The target is a helix-turn-helix type 11 domain-containing protein from Flavobacteriaceae, or possibly just one domain of it. The site spans helices and strands and mixes basic side chains with aromatic and aliphatic ones. The binder is an antibody Fv.

Target sequence: MVLRKYINRIEQLDQLIRLESTGNPEECAKKLNISKRSLYSLIDELKKDFKCPIIYSRHKRSYIYTKEGTISGFHFKSKYKIKSK

Starting Fv: VH: EVQLVESGAEVKKPGSSVKVSCKASGGTFRLNEFSWVRQAPGQGLEWMGGIEILEGVPNYAQKFQGRVTITADRSTSTVYMELSGLRSEDTAVYYCARASPYGDPGTLDLWGRGTLVTVSS VL: QSVLTQPPSASGTPGQRVTISCSGSSSNIGTNDVYWYQQLPGTAPKLLIYRNYERASGVPDRFSGSKSGTSASLAISGLRSEDEADYYCATWDDSLDGQVFGGGTKLTVL

A model of the two together, with the target as the first chain:
């Protein structure tokens, strides 16, 4: 429930950033129905933990991505290592 | 580690122009916004304008509109500020500063040491 | 020209708590985040507080910021002699489409 709500907000924010339609931080927070403080935490986490190349563009009045890409969610990745004899 | 290195002090005559440079070393230059802020002797800080490097879009304070030109050269990671029609009241230390790309406009998280421009006859 | 109003001076003794006010309007502090800069004598300004209350890297937790309505405040607890400096608030002004600074507050540590 808490995790699903958080993931939904990430997906919404990702879509707004791709469309270059977030608005400024206050407008973006309103679109996501969260506080501005929560928005800043979400942006900071996306940049720090998910390495999302997000900047804010004043003239576009939006957060934007500076590179094409996708957010890889939580994935268990089985690493098949070379086995010993 | 990003550093901002500005050009050296200048003495100018009234009516002339000055062009101050600011070289950014380290970091990703093209993703930043840079501002020029000046400080007259014994006075406070005054924002002159800035430039968004990625889009190449300058923005000028109304007071300086028509007298200031802010440009950038990506190949040398350098931002320039040119102020024309100099008067004695333009005597100040001119700072370049980097605006944070993450927050509201106006967060200047890294500053150069400043360039003194003196306007005298 | 200062769009944001700060007291021109403030003072305290070591160990005290001091606050510096910053008064603006609905077009600046009312809609945009407030930043605080410290300027030690003879040096460039240094970012202290961003997003109204977040401390910049390396800034001790005795510095704190707050915002209410169209006003902001910087608080310094456990005042030390090295805190003697000029302090500026700043924000974006939507009407002027530009950054605005307060006039600065000279803090003296007695």
């Amino acid at each position: 429930m808490v995790l699903r709500k958080y993931i939904n907000r990430i997906e919404q924010l990702d879509q707004l950033i791709r469309l270059e339609s977030t608005g400024n931080p206050e407008e973006c927070a309103k679109k996501l129905n969260i506080s501005k403080r929560s928005l800043y935490s979400l942006i900071d986490e996306l940049k720090k933990d998910f390495k999302c190349p997000i900047i804010y563009s004043r003239h576009k009045r939006s957060y934007i991505y500076t590179k094409e890409g996708t957010i890889s969610g939580f994935h268990f990745k089985s690493k098949y290592k070379i086995k010993s004899k | 580690e990003v550093q901002l290195v500005e050009s050296g002090a200048e003495v100018k005559k009234p009516g002339s122009s000055v062009k101050v440079s600011c070289k950014a070393s380290g970091g990703t230059f093209r993703l930043n916004e840079f501002s020029w802020v000046r400080q007259a002797p014994g006075q406070g800080l005054e924002w002159m304008g800035g430039i968004e490097i990625l889009e190449g879009v300058p923005n000028y304070a109304q007071k300086f509109q028509g007298r200031v030109t802010i440009t950038a050269d990506r190949s040398t990671s350098t931002v320039y500020m040119e102020l024309s029609g100099l008067r004695s009241e333009d005597t100040a230390v001119y700072y370049c500063a980097r605006a944070s790309p993450y927050g509201d406009p106006g967060t200047l998280d890294l500053w150069g040491r400043g360039t003194l421009v003196t306007v005298s006859s | 020209q200062s769009v944001l109003t700060q007291p021109p001076s403030a003072s305290g003794t070591p160990g005290q708590r001091v606050t510096i006010s910053c008064s603006g309007s609905s077009s600046n502090i009312g809609t945009n985040d407030v930043y605080w800069y410290q300027q030690l004598p003879g040096t460039a300004p240094k970012l202290l507080i961003y997003r109204n209350y977040e401390r910049a890297s390396g800034v001790p937790d005795r510095f704190s910021g707050s915002k209410s309505g169209t006003s902001a405040s910087l608080a310094i607890s456990g005042l030390r002699s090295e805190d003697e400096a000029d302090y500026y608030c700043a924000t974006w002004d939507d009407s002027l489409d530009g950054q605005v600074f307060g006039g600065g507050t000279k803090l003296t540590v007695l």

All structures and binding effects here are computed, not measured, and may be mistaken. Numbering runs sequentially along each chain, without an antibody scheme. Binder residues are marked HC (heavy chain) or LC (light chain), and unmarked residues are the target's. Each mutant is built on the best design so far, the incumbent, and compared with it.

Taken alone, the HC Pro105→Leu mutant is predicted to bind about as tightly as the starting design. Proline and leucine both rest against Tyr56 from CDR-H3, so one nonpolar contact apparently just replaces another.

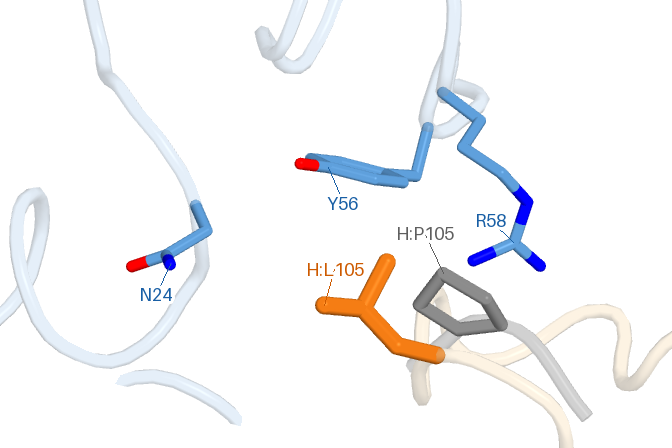
HC Pro105→Leu near target Asn24, Tyr56 and Arg58, with the old side chain gray, the new one orange and target residues blue. Dashes in these pictures mark polar contacts in a single prediction; the text follows the consensus of the predictions, so the two can differ.

HC Tyr102→Trp, compared with the incumbent, produces equivalent predicted binding. Either ring at this CDR-H3 position lies against Lys47. The mutant adds a backbone hydrogen bond to that lysine, to no evident benefit.

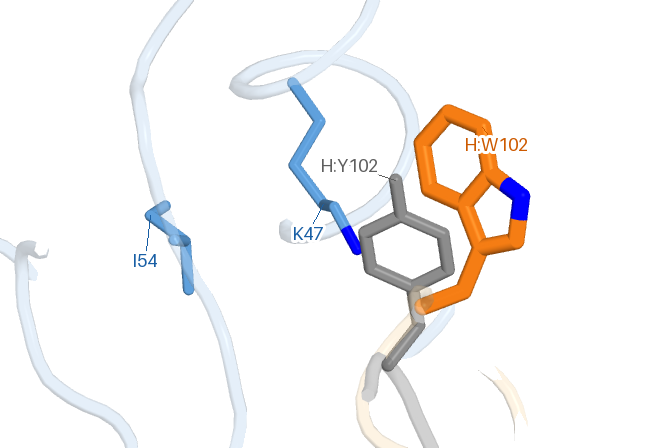
HC Tyr102→Trp with target Lys47 and Ile54.

For HC Glu55→Tyr with LC Tyr53→Asp, the bottom line is improved predicted binding, and the pair becomes the incumbent. In CDR-H2, a salt bridge to Lys60 gives way to a ring lying against His59, Lys60 and Ile64. CDR-L2 makes the opposite trade, from packing against Arg37 to a salt bridge with it. Broader burial and better charge pairing could both help, but their shares cannot be separated.

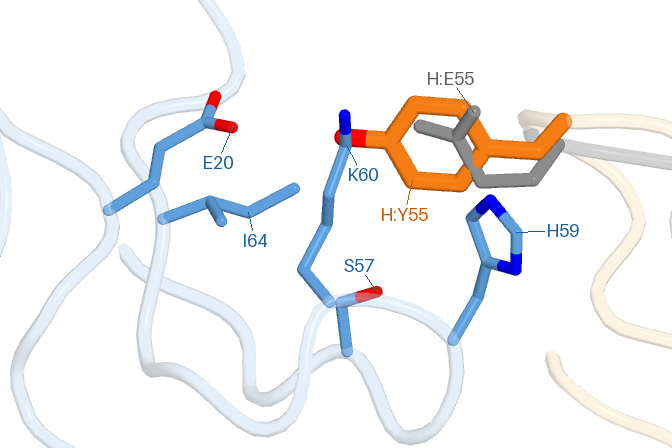
HC Glu55→Tyr with target Ser57, His59, Lys60 and Ile64.

In this binder, HC Glu52→Tyr with HC Pro101→Ile sharply reduces predicted binding, and the complex cannot be modelled reliably. The CDR-H2 glutamate had hydrogen-bonded to Ser57 and the backbone of Arg58 and His59, whereas the CDR-H3 proline only grazed the target. That makes the lost carboxylate the likelier cause.

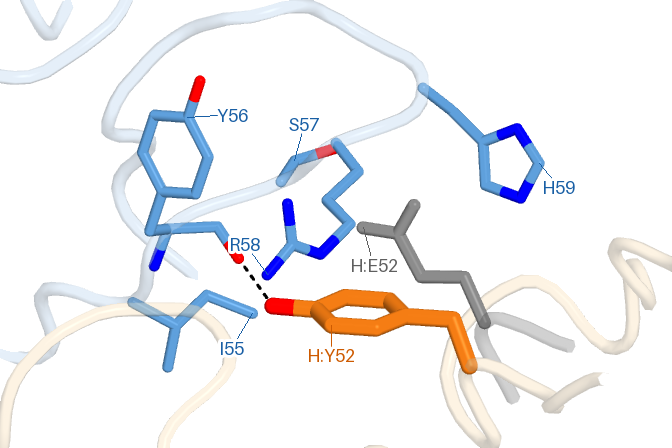
HC Glu52→Tyr with target Ser57, Arg58 and His59.

What HC Leu31→Ile, Glu52→Lys, Tyr55→Arg and Gly106→Asn produce together is far weaker predicted binding. No dependable pose emerges. Besides removing the same carboxylate, they put positive charges where the incumbent faces Arg58 and Lys60, so repulsion is plausible.

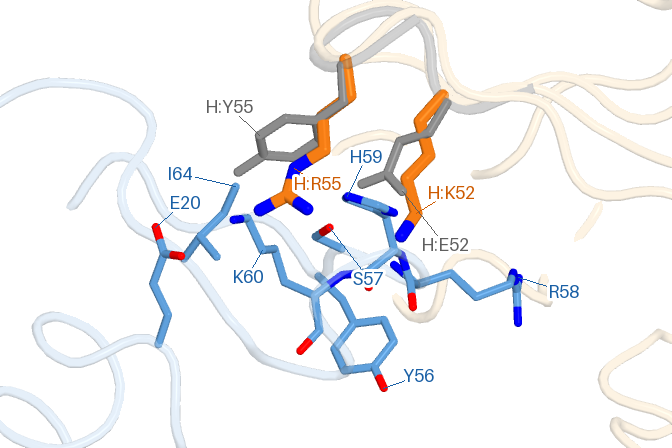
HC Tyr55→Arg and Glu52→Lys, laid onto the earlier design's pose, with target Ser57, Arg58, His59 and Lys60.

The mutant combining HC Tyr55→Lys, Val57→Ala, Tyr102→Phe and Asp104→Ser may well bind far less tightly than the incumbent, by prediction. Its placement is uncertain too. It gives up the ring against His59, Lys60 and Ile64 and trims the valine that also touched His59, which may strip too much from that patch.

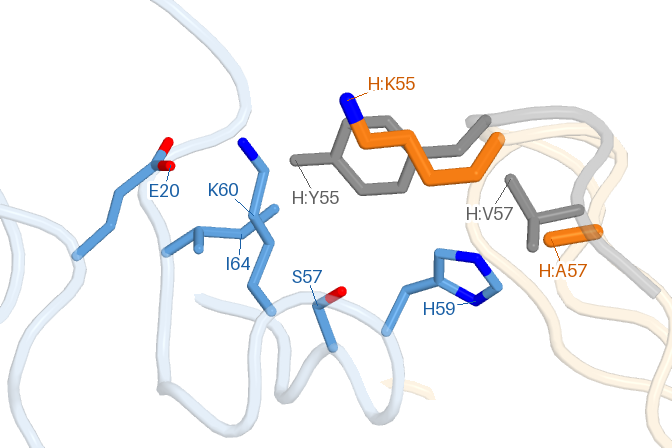
HC Tyr55→Lys and Val57→Ala with target His59, Lys60 and Ile64.

HC Glu52→Phe with LC Asn32→Thr, set against the incumbent, gives much looser predicted binding. Again the model finds no convincing arrangement. The CDR-L1 asparagine only brushed Asn24 and Lys36, so suspicion falls on the phenylalanine, which cannot supply the glutamate's hydrogen bonds.

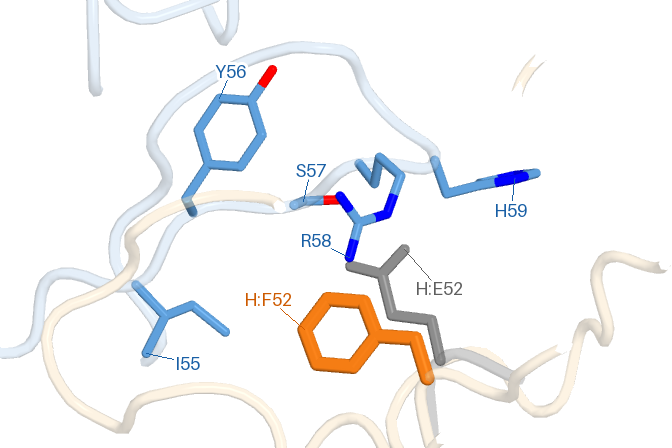
HC Glu52→Phe with target Ser57, Arg58 and His59.

The bottom line on HC Tyr102→Trp, now in the updated incumbent, is that predicted binding is essentially unaffected. The indole leans on Lys47 as the phenol did, and its extra bulk finds no new partner.

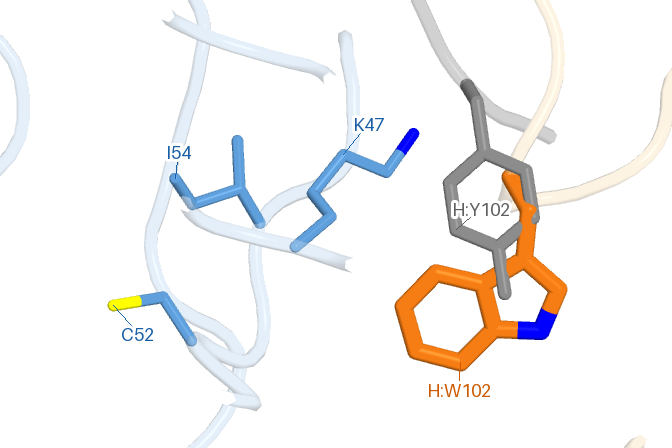
HC Tyr102→Trp with target Lys47, Cys52 and Ile54.

Here, HC Leu31→Asn with HC Glu52→Ile greatly reduces predicted binding. In CDR-H1, the asparagine hydrogen-bonds to Thr66, where leucine had packed. The isoleucine touches Ile55 and Ser57 but makes none of the glutamate's hydrogen bonds. The HC Glu33 salt bridge to Arg58 also goes, as does the packing of HC Tyr55 and HC Val57 on His59, suggesting that the glutamate holds this whole region in register.

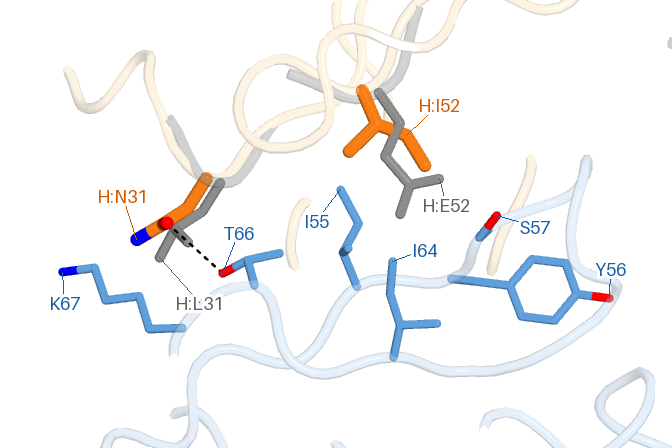
HC Glu52→Ile and Leu31→Asn, with the old binder laid onto the new pose, near target Ile55, Ser57 and Thr66.

What comes of HC Arg30→Gly, Tyr55→Asp and Tyr102→Lys plus LC Asp33→Ile is much weaker predicted binding. There is no trustworthy pose to inspect. Both packing rings are gone, a lysine replaces the one beside Lys47, and CDR-L1 loses the carboxylate that paired with Lys36 and hydrogen-bonded to Tyr40. Any of these could contribute.

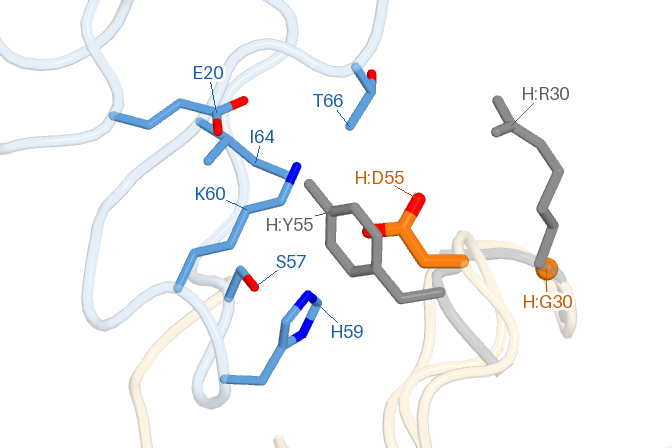
HC Tyr55→Asp and Arg30→Gly with target His59, Lys60, Ile64 and Thr66.

Taken together, HC Glu52→Ser and Gly103→Arg with LC Asp33→Glu and Asp53→Leu are expected to bind far less tightly than the incumbent. LC Glu33 keeps the links to Lys36 and Tyr40, so it looks the mildest substitution. Neither new HC side chain holds a steady contact, however, and LC Leu53 merely skims Arg37, where aspartate made a salt bridge.

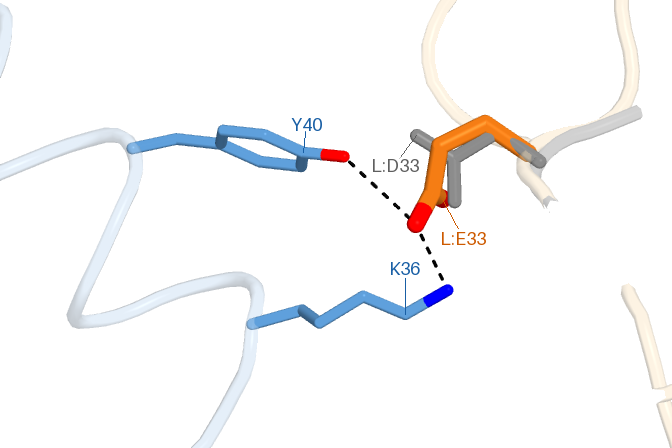
LC Asp33→Glu with target Lys36 and Tyr40.

HC Leu54→Phe, Pro101→Asp, Pro105→Leu and Asp109→Leu, compared with the incumbent, produce tighter predicted binding, and all are carried forward. HC Phe54 covers Ile55, Ile64 and Thr66, a patch the leucine hardly reached. HC Asp101 turns a glancing contact into a salt bridge with Lys47, packing against Ile55 and a main-chain hydrogen bond with Tyr56. HC Leu105 keeps Tyr56 and exchanges Pro25 for Arg58, while HC position 109 has no steady contact before or after.

Nearby, HC Tyr102 gains packing on Ile43 and a hydrogen bond to Asp44, although LC Arg51 loses its salt bridge to Asp44. The contacts point to the new phenylalanine and aspartate, but neither is introduced alone.

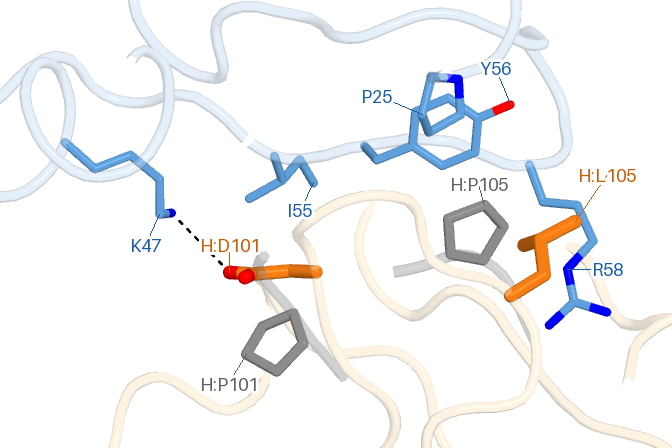
HC Pro101→Asp and Pro105→Leu with target Pro25, Lys47, Ile55, Tyr56 and Arg58.

For HC Tyr102→Trp in this background, the bottom line is roughly unchanged predicted binding. The tyrosine now sits among Tyr40, Ile43, Asp44 and Lys47, hydrogen-bonding to Asp44 and, through backbone, to Tyr63. Tryptophan keeps none of this steadily, and HC Asp101 loses its salt bridge. Neighbors gain backbone hydrogen bonds to Lys47 and Tyr63, but the contacts do not fully explain the tie.

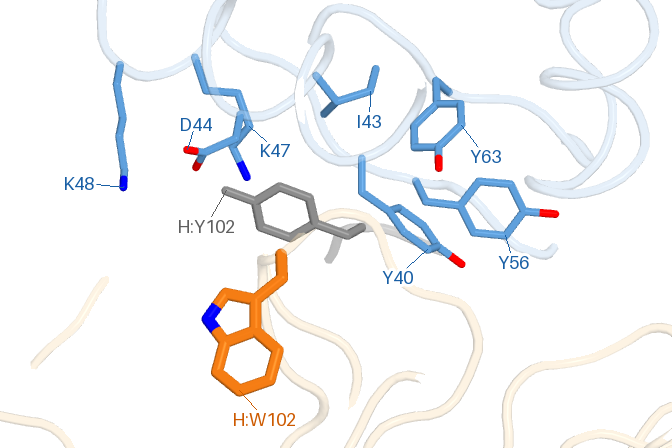
HC Tyr102→Trp with target Tyr40, Ile43, Asp44, Lys47 and Tyr63.

In this binder, HC Gly103→Leu reduces predicted binding. The glycine lies just within reach of Pro25, Tyr40 and Tyr56, while leucine finds no lasting partner. HC Asp101 loses its bridge to Lys47, and HC Tyr102 its packing on Ile43 and Asp44. CDR-H3 probably needs glycine's small size or backbone freedom to seat those neighbors.

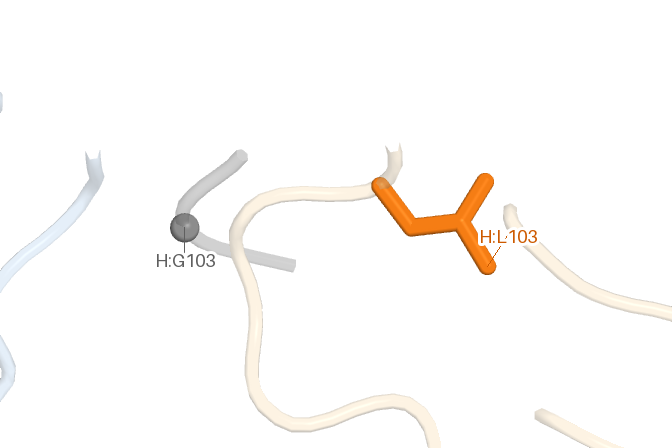
HC Gly103→Leu, with the old binder laid onto the new pose and no target residue close enough to draw.

What HC Tyr55→Ser, Tyr102→Arg and Gly103→Leu produce with LC Thr31→Ser is far weaker predicted binding. HC Ser55 loses the ring's contacts, HC Arg102 ends up near the like charge of Lys48, and HC Asp101 lets go of Lys47, Ile55 and Tyr56. LC Ser31 only grazes Glu26. Losing both rings probably compounds the cost already seen for the leucine.

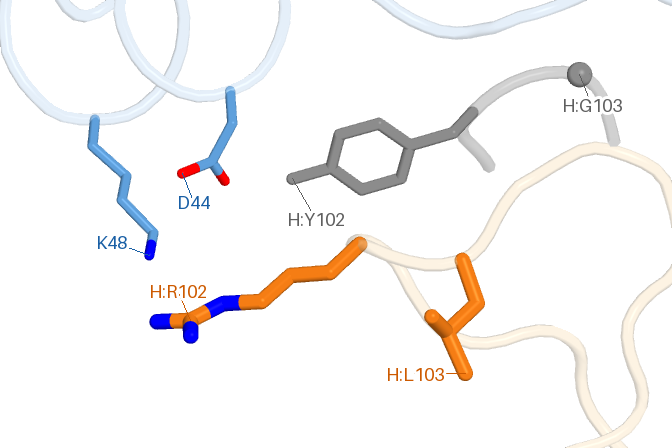
HC Tyr102→Arg and Gly103→Leu, with the old binder laid onto the new pose, near target Asp44 and Lys48.

Taken alone, the HC Asp101→Tyr mutant is expected to bind less tightly than the incumbent. The ring scarcely reaches Lys47 and abandons the aspartate's salt bridge, Ile55 packing and main-chain bond to Tyr56. HC Tyr102 also loses Ile43 and Tyr63. This supports a real role for the short acidic side chain.

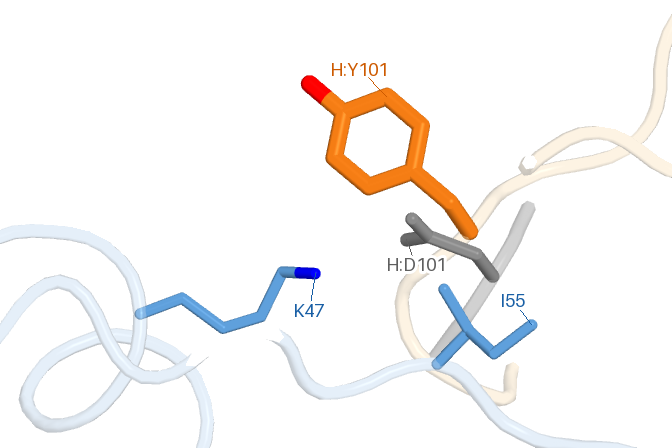
HC Asp101→Tyr with target Lys47 and Ile55.

HC Leu31→Ile, compared with the incumbent, produces tighter predicted binding and is kept. Leucine touched Thr66, and isoleucine retains that contact while adding Ile55. Branching closer to the backbone seems to fit the patch it shares with HC Phe54.

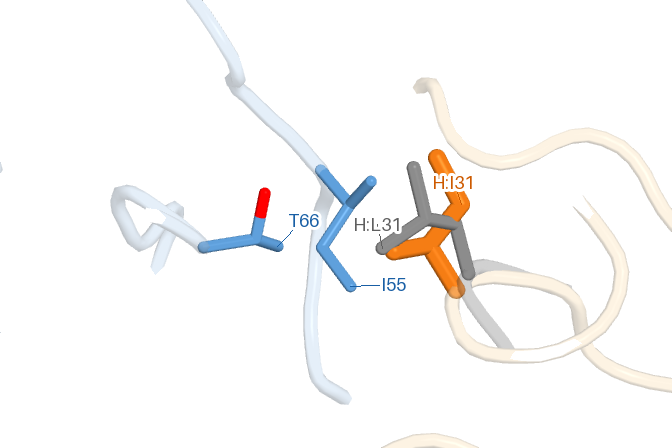
HC Leu31→Ile with target Ile55 and Thr66.

The bottom line on HC Tyr102→Trp, alongside that isoleucine, is much poorer predicted binding. Of the tyrosine's contacts, only the backbone hydrogen bond to Tyr63 survives. HC Ile31 loses Ile55 and Thr66, and HC Tyr55 loses Ser57, although HC Asn32 picks up Ile55 and the Tyr56 backbone. The larger ring may shift the pose, but why this costs so much more than before is unclear.

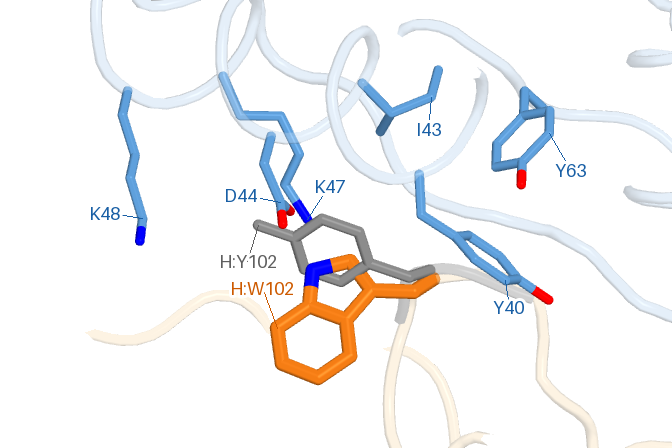
HC Tyr102→Trp with target Tyr40, Ile43, Asp44, Lys47 and Tyr63.

The best design overall therefore carries HC Leu31→Ile, Leu54→Phe, Glu55→Tyr, Pro101→Asp, Pro105→Leu and Asp109→Leu, plus LC Tyr53→Asp. It is predicted to bind far better than the start, with a confidently modelled interface.

Final Fv: VH: EVQLVESGAEVKKPGSSVKVSCKASGGTFRINEFSWVRQAPGQGLEWMGGIEIFYGVPNYAQKFQGRVTITADRSTSTVYMELSGLRSEDTAVYYCARASDYGDLGTLLLWGRGTLVTVSS VL: QSVLTQPPSASGTPGQRVTISCSGSSSNIGTNDVYWYQQLPGTAPKLLIYRNDERASGVPDRFSGSKSGTSASLAISGLRSEDEADYYCATWDDSLDGQVFGGGTKLTVL

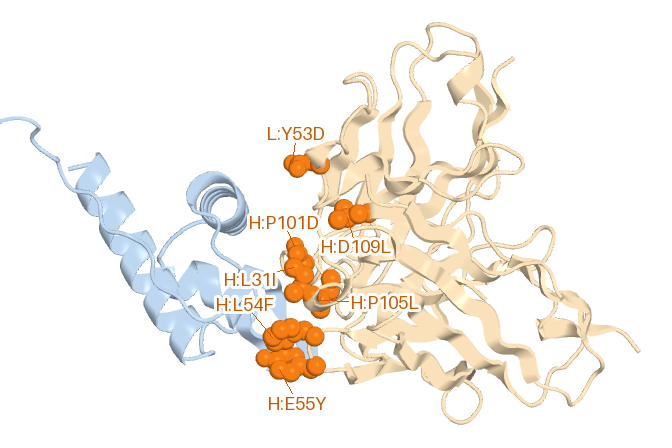
The whole final complex, with the target pale blue, the binder pale orange and side chains that differ from the start as orange spheres.

For this target, the predictions favor carboxylates facing its basic residues: HC Asp101 at Lys47, HC Glu33 at Arg58, LC Asp33 at Lys36, and LC Asp53 and LC Glu54 at Arg37. They also favor keeping HC Glu52 against Ser57 and the Arg58–His59 backbone. Every mutant replacing it fares far worse, though each carries other substitutions too.

The preferred packing comes from HC Ile31 and HC Phe54 over Ile55 and Thr66, HC Tyr55 across His59, Lys60 and Ile64, and HC Tyr102 among Tyr40, Ile43, Asp44 and Lys47. Proline or leucine serves at HC 105. The predictions argue against bulk at HC 103, tyrosine at HC 101, and tryptophan at HC 102, which is neutral at best. Less directly, since these come only in combinations, they discourage new positive charges facing this basic surface.